A protein surface that mixes exposed hydrocarbon with charged groups poses a double problem: a binder must cover the nonpolar side chains while leaving each nearby charge either a partner or access to water. The surface considered here, formed largely by loops and strands, belongs to a PPC domain-containing protein from Bacillaceae.

The target sequence is: MSVRVNYGVGSFGRVISARILMGTDIVEGIEAVCEENGIESATIVSCIGSFLKSSFVYLVPDETAKINVRFSEIIEKEGPLEFIQGSGVVCKRDGIYETHFHGSMSDQWGCVSGGHLIKGGSPVITADVVLAEVQGVQHFRRLDEETGHVQFYPLEEGLKSPRQINK

The starting design, a helical minibinder of 64 residues, is: MRFEEFSEEAREYIERLARKVREEGSEEARRELLEAFFELRRNLPDDPDAQAAARYITEVLAGI

Folding the sequences together gives this model.
């Protein structure tokens, strides 16, 4: 058994506190704030609110797939929904924002669900977001040969590849 | 676009949108793909080609 990590070391920069207004997709709203302020790498510190509706996927087993999993079909939950928690890493893929964002929500019957939120599919009633800029590390997303999927590639400034732990 | 059957025209439409998402980051194309996904599942739930297209749309929108 081994511990395997690719990482970069950086620091926090600016903190942005934002309210995402009714009808705006939660991910699109976060990315718009980042773009307006020249932020390409960030972490979502806190994200809560409510949705008009939300679309998301989650993983299911699939023994025919390379890493034995695939995404579920896209789930659409009609609102109103309590947006209990959102977490994410603001990244770019080939110069385009592609934030990796997960969320959980309660429906009108108190049932909790969620997963990987689909950008464009989760308009809020409102959301309160605090995010922190990451400095010294660029948050890329790139195809990863091991998994066969696009994955997080945190590249520290001045390095040609992420730092590695392999023990 | 509404789907009453899965055609080559529908396939080409989906591919065009997927390219806009991958190459341009088009938010409009993302919304159109999401709508297409739900229409395929609503109108053609048992068509194998529509099922494959819906899975493809999911992969595009989920970023893989």
């Amino acid at each position: 058994m081994s511990v395997r990590v690719n990482y970069g070391v950086g620091s926090f920069g600016r903190v942005i506190s934002a309210r995402i207004l009714m009808g705006t997709d939660i991910v699109e709203g976060i990315e718009a704030v980042c773009e307006e302020n020249g932020i390409e790498s960030a972490t979502i510190v806190s994200c809560i609110g409510s949705f008009l509706k939300s679309s998301f996927v989650y993983l299911v087993p699939d023994e025919t797939a390379k890493i034995n999993v695939r995404f579920s079909e896209i789930i659409e939950k009609e609102g109103p929904l309590e947006f209990i928690q959102g977490s994410g890493v603001v990244c770019k893929r080939d110069g385009i924002y592609e934030t990796h964002f997960h969320g959980s929500m309660s429906d009108q019957w108190g049932c909790v669900s969620g997963g990987h939120l689909i950008k464009g599919g989760s308009p809020v009633i409102t959301a309160d977001v605090v995010l922190a800029e990451v400095q010294g590390v660029q948050h890329f997303r790139r195809l990863d040969e091991e998994t066969g999927h696009v994955q997080f590639y945190p590249l520290e400034e001045g390095l040609k590849s992420p730092r590695q732990i392999n023990k | 676009m509404r789907f009453e059957e899965f055609s080559e025209e529908a396939r080409e439409y989906i591919e065009r949108l997927a390219r806009k998402v991958r190459e341009e980051g088009s938010e409009e194309a993302r919304r159109e793909l999401l709508e297409a996904f739900f229409e395929l599942r609503r109108n053609l739930p048992d068509d194998p080609d529509a099922q494959a297209a819906a899975r493809y749309i999911t992969e595009v929108l989920a970023g893989i």

All structures described below, and every gain or loss in binding, are estimates from computation rather than measurements. Initially, the binder's second helix lies along target Glu28, Glu73, Ile74, Glu76 and Lys119, while its third helix and tail meet target Phe71, Ile74, Ile118 and His149. Each step edits the current lead and is compared with it.

The interface after E27D is predicted to be less stable. In the binder's second helix, Glu27 rests against target Glu28 despite their like charges, and aspartate keeps both the contact and the repulsion. Shortening the side chain evidently offers no relief, but the contacts do not explain the loss.

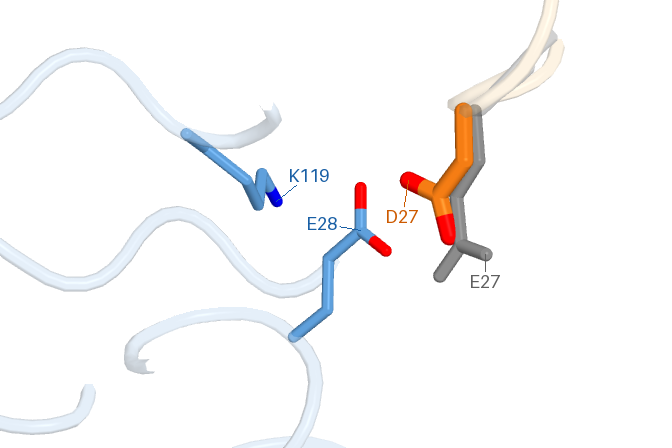
E27D is shown near target Glu28 and Lys119, with the old side chain gray, the new one orange and target residues blue. In every panel, a dashed line is a polar contact in that particular model; the text goes by what most predictions agree on, which may be fewer bonds.

Together, R30L and L34I are expected to make the binder hold its target far less well. In the second helix, Arg30 lies against target Lys119 and Leu34 against target Ile74. The edits remove a charge and move a branch point closer to the backbone, and the variant cannot be placed reliably on the target, so neither can be singled out.

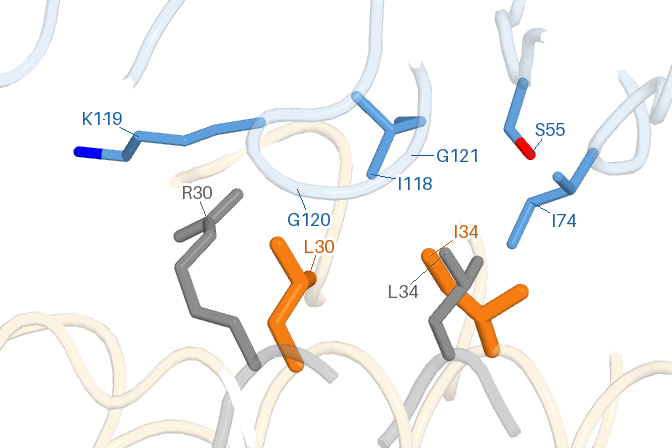
R30L and L34I are shown with target Ile74, Ile118 and Lys119.

The L34N variant is predicted to perform far worse than the current lead. Again no dependable bound arrangement emerges, this time from a single edit. Asparagine is close to leucine in shape but polar, which suggests that target Ile74 favors a hydrocarbon neighbor here.

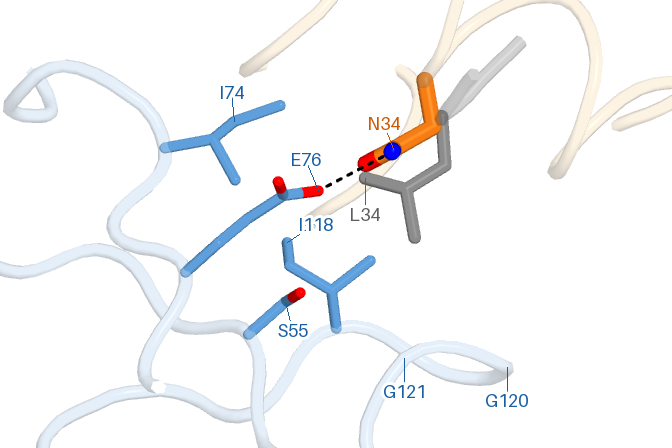
L34N is shown with target Ile74, Glu76 and Ile118.

Predicted affinity following I64Q turns out higher. The binder's terminal isoleucine touches target Phe71 and His149. Glutamine gives up Phe71, keeps His149, reaches target Val150 and hydrogen-bonds to its backbone, while its own backbone bonds to target Arg93. Elsewhere, binder Gly63 also bonds to Arg93, binder Arg30 forms a salt bridge with target Glu98, and binder Thr58 meets Phe71. An amide plausibly suits the exposed polar groups around the tail, and this variant becomes the current lead.

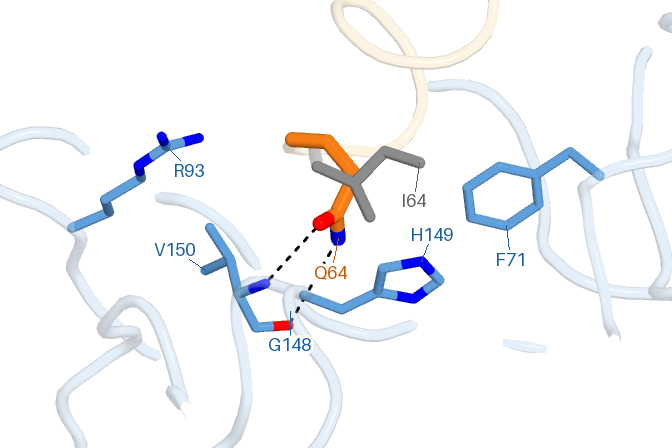
I64Q is shown with target Phe71, Arg93, His149 and Val150.

Following R22K and F38V, the target is expected to be bound far more weakly. Arg22, in the first helix, sits near the like-charged target Arg93, whereas lysine only grazes target Ile96. In the second helix, Phe38 covers target Ile74 and Glu76, but valine scarcely reaches Glu76, and binder Thr58 also loses target Phe71. The lost aromatic cover is a likely cause, though the pairing leaves that open.

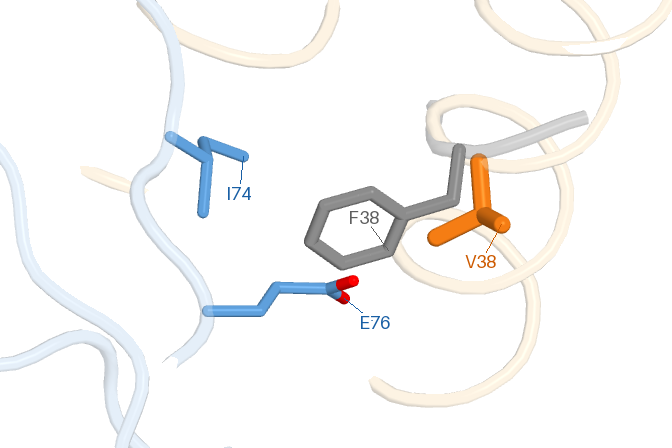
F38V is shown with target Ile74 and Glu76.

The modelled interface after T58W and A62V is much less stable. Both positions lie on the third helix, where Thr58 contacts target Phe71 and Ile74, and Ala62 contacts Phe71. No convincing complex is obtained with the larger side chains. Crowding is a reasonable inference, particularly from the bulky indole.

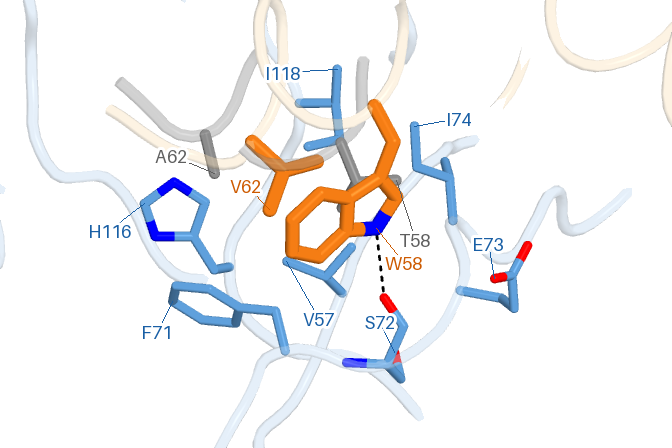
T58W and A62V are shown with target Phe71, Ile74 and His116.

F38H with T58Y makes the binder far weaker in prediction. Its position on the target becomes uncertain, so new contacts cannot be assigned. The edits alter two neighbors of target Ile74 at once, making one more polar and the other much larger, and either could disturb the fit.

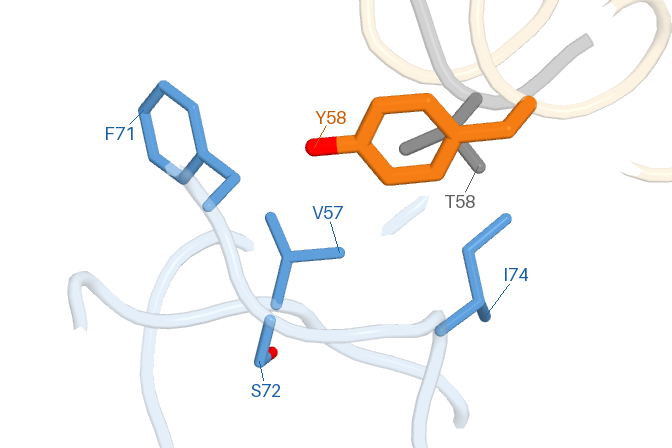
T58Y is shown with target Val57, Phe71 and Ile74.

The variant carrying R30Y and Q64N is computed to perform worse than the current lead. Tyr30 still leans on target Lys119 but cannot form arginine's salt bridge with target Glu98. Asn64 keeps the bond to the backbone of target Val150 and adds one to target His149, yet loses the nonpolar contact with Val150 and the backbone bond to target Arg93. Both lost charge and shorter reach may contribute.

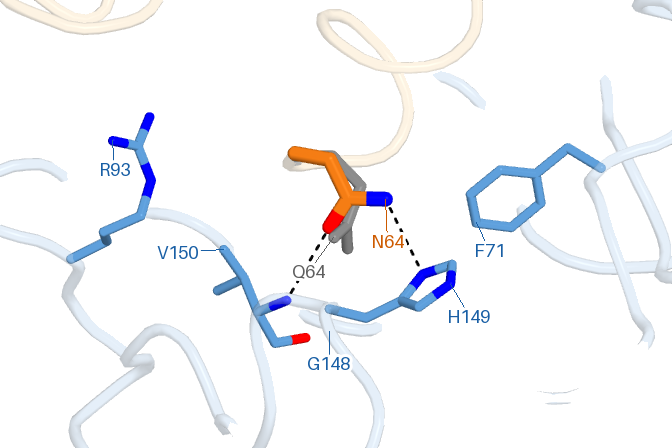
Q64N is shown with target Arg93, His149 and Val150.

Affinity following R30A and R41T is predicted to be lower. Both edits remove arginines from the second helix. Ala30 gives up target Glu98 and only brushes target Lys119, while Thr41 makes no lasting contact where arginine formed a salt bridge with target Glu73. Short, neutral side chains presumably leave these carboxylates without partners.

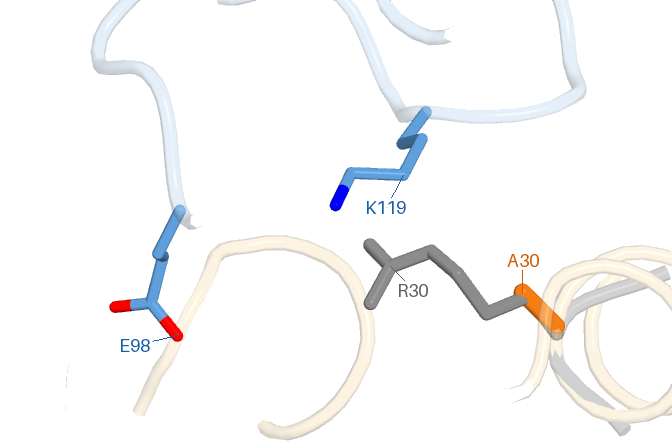
R30A is shown with target Glu98 and Lys119.

Following E59D and A62Y, the target is expected to be held much less well. On the third helix, Glu59 only skims target Phe71, whereas Ala62 sits directly against it. The variant has no trustworthy bound structure. A phenol ring may not fit where a methyl group does, although the shortened acid is not tested separately.

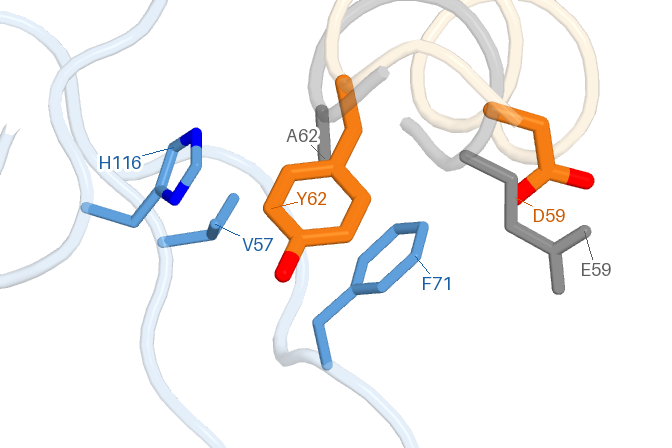
E59D and A62Y are shown with target Val57, Phe71 and His116.

The interface after R30K and R31K is predicted to be far less stable. The two arginines form salt bridges with target Glu98 and Glu28, respectively, and with lysines the binder finds no well-defined placement. Since charge is conserved, the reach or broader hydrogen bonding of the guanidinium group may matter at one or both positions.

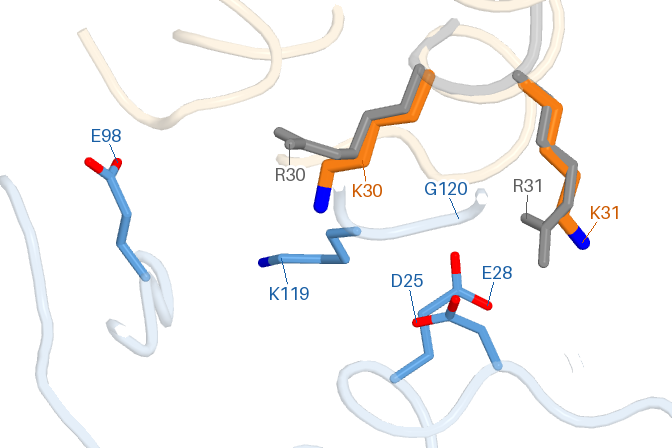
R30K and R31K are shown with target Asp25, Glu28, Glu98 and Lys119.

E24F and A62G together weaken the binder's predicted hold. Position 24, in the first helix, only grazes target Ile96 with either side chain. Gly62 gains a backbone hydrogen bond to target His116 but gives up target Phe71. Binder Arg30 also loses target Glu98, and the tail loses its bonds to target Arg93. Glycine, which offers no side chain and favors helices poorly, may loosen this end of the binder.

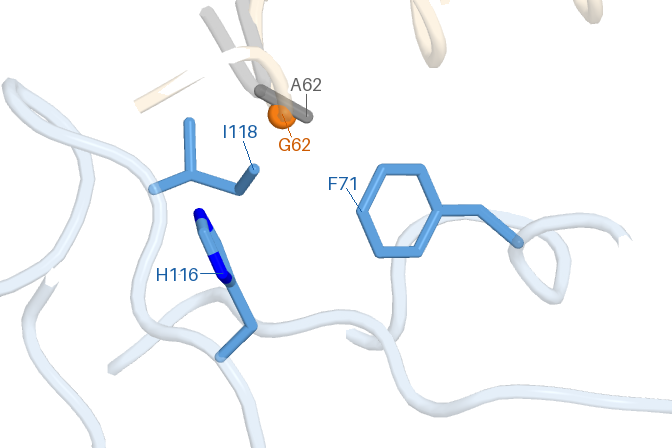
A62G is shown with target Phe71, His116 and Ile118.

The variant with F37H and T58V is predicted to perform better than the current lead. In the second helix, His37 retains phenylalanine's contacts with target Glu73 and Ile74 and adds a hydrogen bond to the Ile74 backbone. Val58 keeps threonine's shape and its contacts with target Phe71 and Ile74, but presents a methyl in place of a hydroxyl. Either change could account for the gain, and both are carried forward.

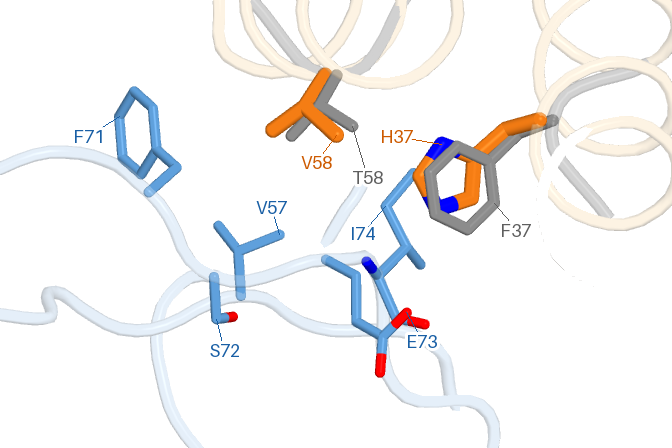
F37H and T58V are shown with target Phe71, Glu73 and Ile74.

Computed affinity following L34N and F38H turns out lower. Both new side chains hydrogen-bond to target Glu76, and His38 retains the contacts of phenylalanine. However, Asn34 leaves target Ile74, and binder His37 loses its bond to that residue's backbone. The added polar bonds apparently fail to repay these losses.

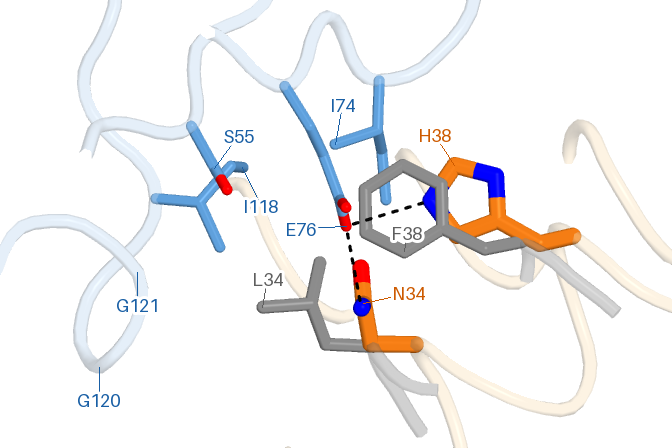
L34N and F38H are shown with target Ile74, Glu76 and Ile118.

Following E27Q and F38D, the target is predicted to be bound far worse. Gln27 stays against target Glu28 without the repulsion, but Asp38 abandons target Ile74 and brings a negative charge near target Glu76. Binder His37 loses its hydrogen bond, while binder Gly63 gains one to target Glu98. The new repulsion and lost cover could mask any benefit at position 27.

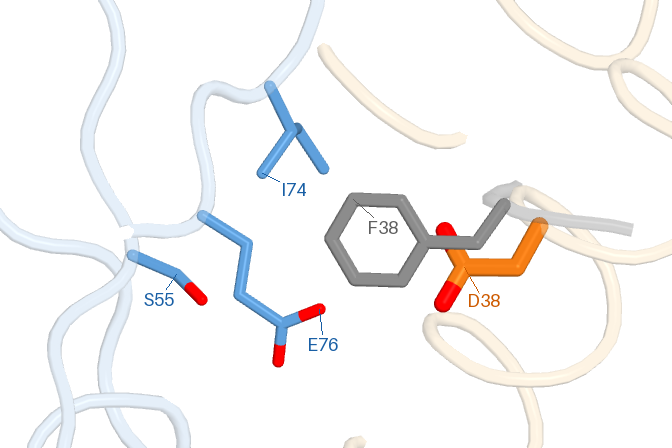
F38D is shown with target Ser55, Ile74 and Glu76.

The modelled interface after F38Y and V58I is much less stable. Tyr38 hydrogen-bonds to target Glu76 but leaves target Ile74, while Ile58 extends its contacts to target Glu73. Binder Arg22, Glu59 and Ala62 gain contacts with target Arg93, Phe71 and His116, respectively, yet binder Leu34 and His37 lose their Ile74 contact and backbone bond. Even small additions seem able to shift the second helix away from Ile74.

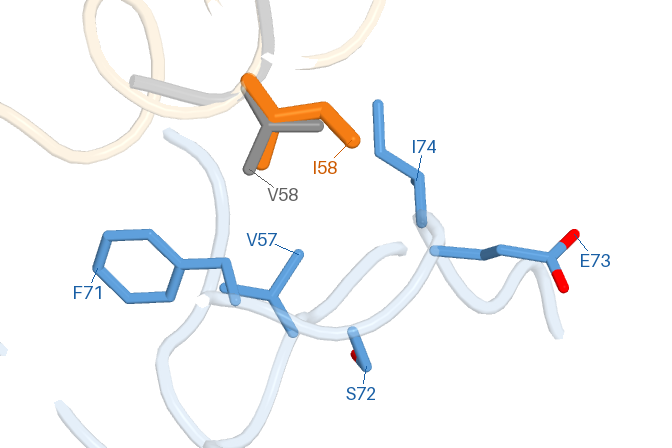
V58I is shown with target Phe71, Glu73 and Ile74.

F38Q with Q64K is expected to make the binder much weaker. Gln38 touches target Glu76 but not Ile74, and the hydrogen bond from binder His37 disappears. Lys64 remains beside target His149 but loses target Val150 and the hydrogen bonds that glutamine makes to both in the current lead. Two separate regions thus appear to suffer.

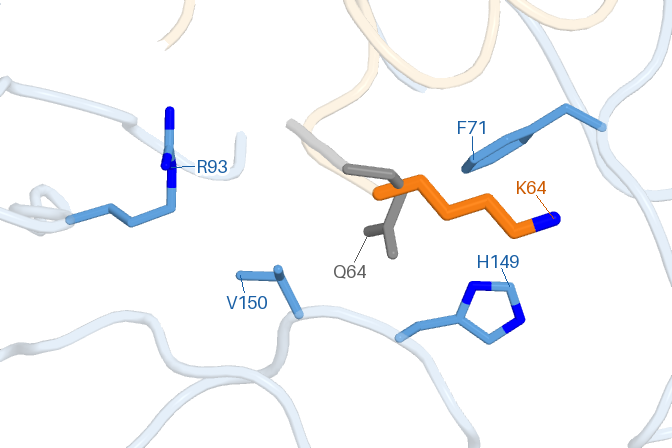
Q64K is shown with target Arg93, His149 and Val150.

The variant carrying R41Y and V58F performs far worse in prediction. Tyr41 replaces the salt bridge to target Glu73 with a hydrogen bond, and Phe58 additionally reaches target Val57. Binder Arg31 and Arg42 gain contacts with target Gly120 and Glu76, but binder His37 and Gly63 lose their hydrogen bonds and binder Leu61 leaves target Ile118. Such scattered changes suggest that the added bulk displaces the binder.

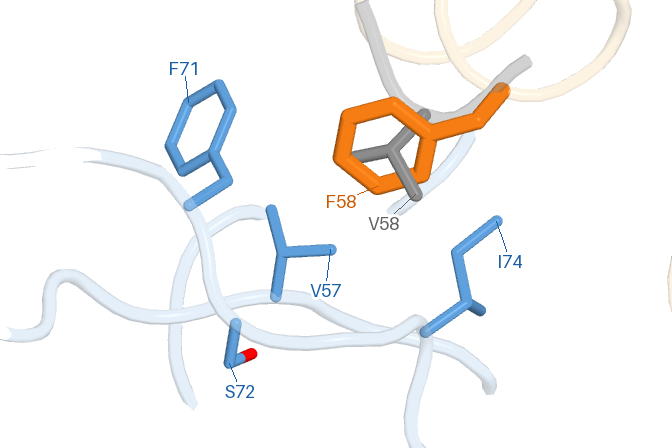
V58F is shown with target Val57, Phe71 and Ile74.

Predicted affinity following Q51L and A62V turns out higher. Position 51, on the third helix, makes no persistent target contact before or after. Val62 keeps target Phe71 and adds target His116, while binder Arg55 settles against target Arg70 despite their like charges. Valine plausibly fills spare room, which suggests that tryptophan was the difficulty when A62V accompanied T58W, although the lead has since changed and Leu51 may help indirectly. Both edits are retained.

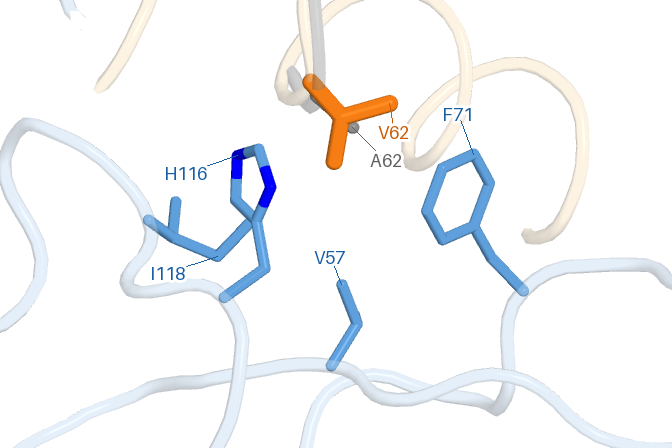
A62V is shown with target Phe71, His116 and Ile118.

The best design overall combines F37H, Q51L, T58V, A62V and I64Q. It is predicted to bind far better than the start, through a confidently modelled interface, and its sequence is: MRFEEFSEEAREYIERLARKVREEGSEEARRELLEAHFELRRNLPDDPDALAAARYIVEVLVGQ

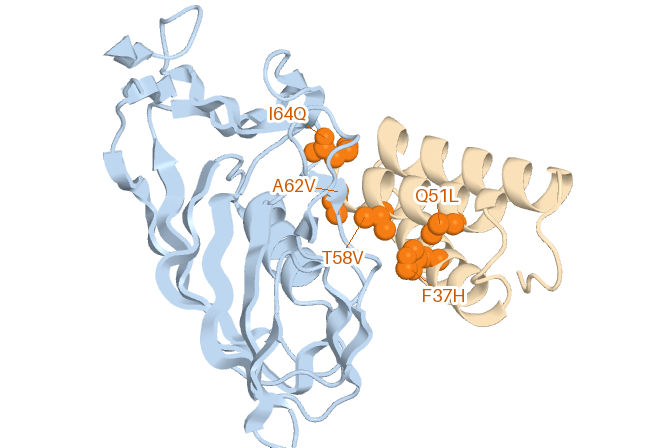
The final complex is shown with the target pale blue, the binder pale orange and side chains that differ from the start as orange spheres.

For this target, the predictions favor close nonpolar cover of Ile74 and Phe71. The binder supplies it with Leu34, Phe38 and compact valines at 58 and 62, while its Leu61 covers target Ile118. Polar groups are favored where they add bonds while preserving that cover: binder His37 at the backbone of target Ile74, and binder Gln64 at that of target Val150. Arginines are preferred at binder positions 31 and 41, opposite target Glu28 and Glu73, and at 30, which in the final model bonds to the backbone of target Lys119 rather than pairing with Glu98.

The predictions argue against aspartate at binder position 27, asparagine at 34, replacing Phe38, exceeding valine's size at 58, and glycine or tyrosine at 62. Only the first two are isolated by single edits, so the others remain inferences from pairs. Above all, they favor keeping target Ile74 covered over gaining hydrogen bonds to target Glu76.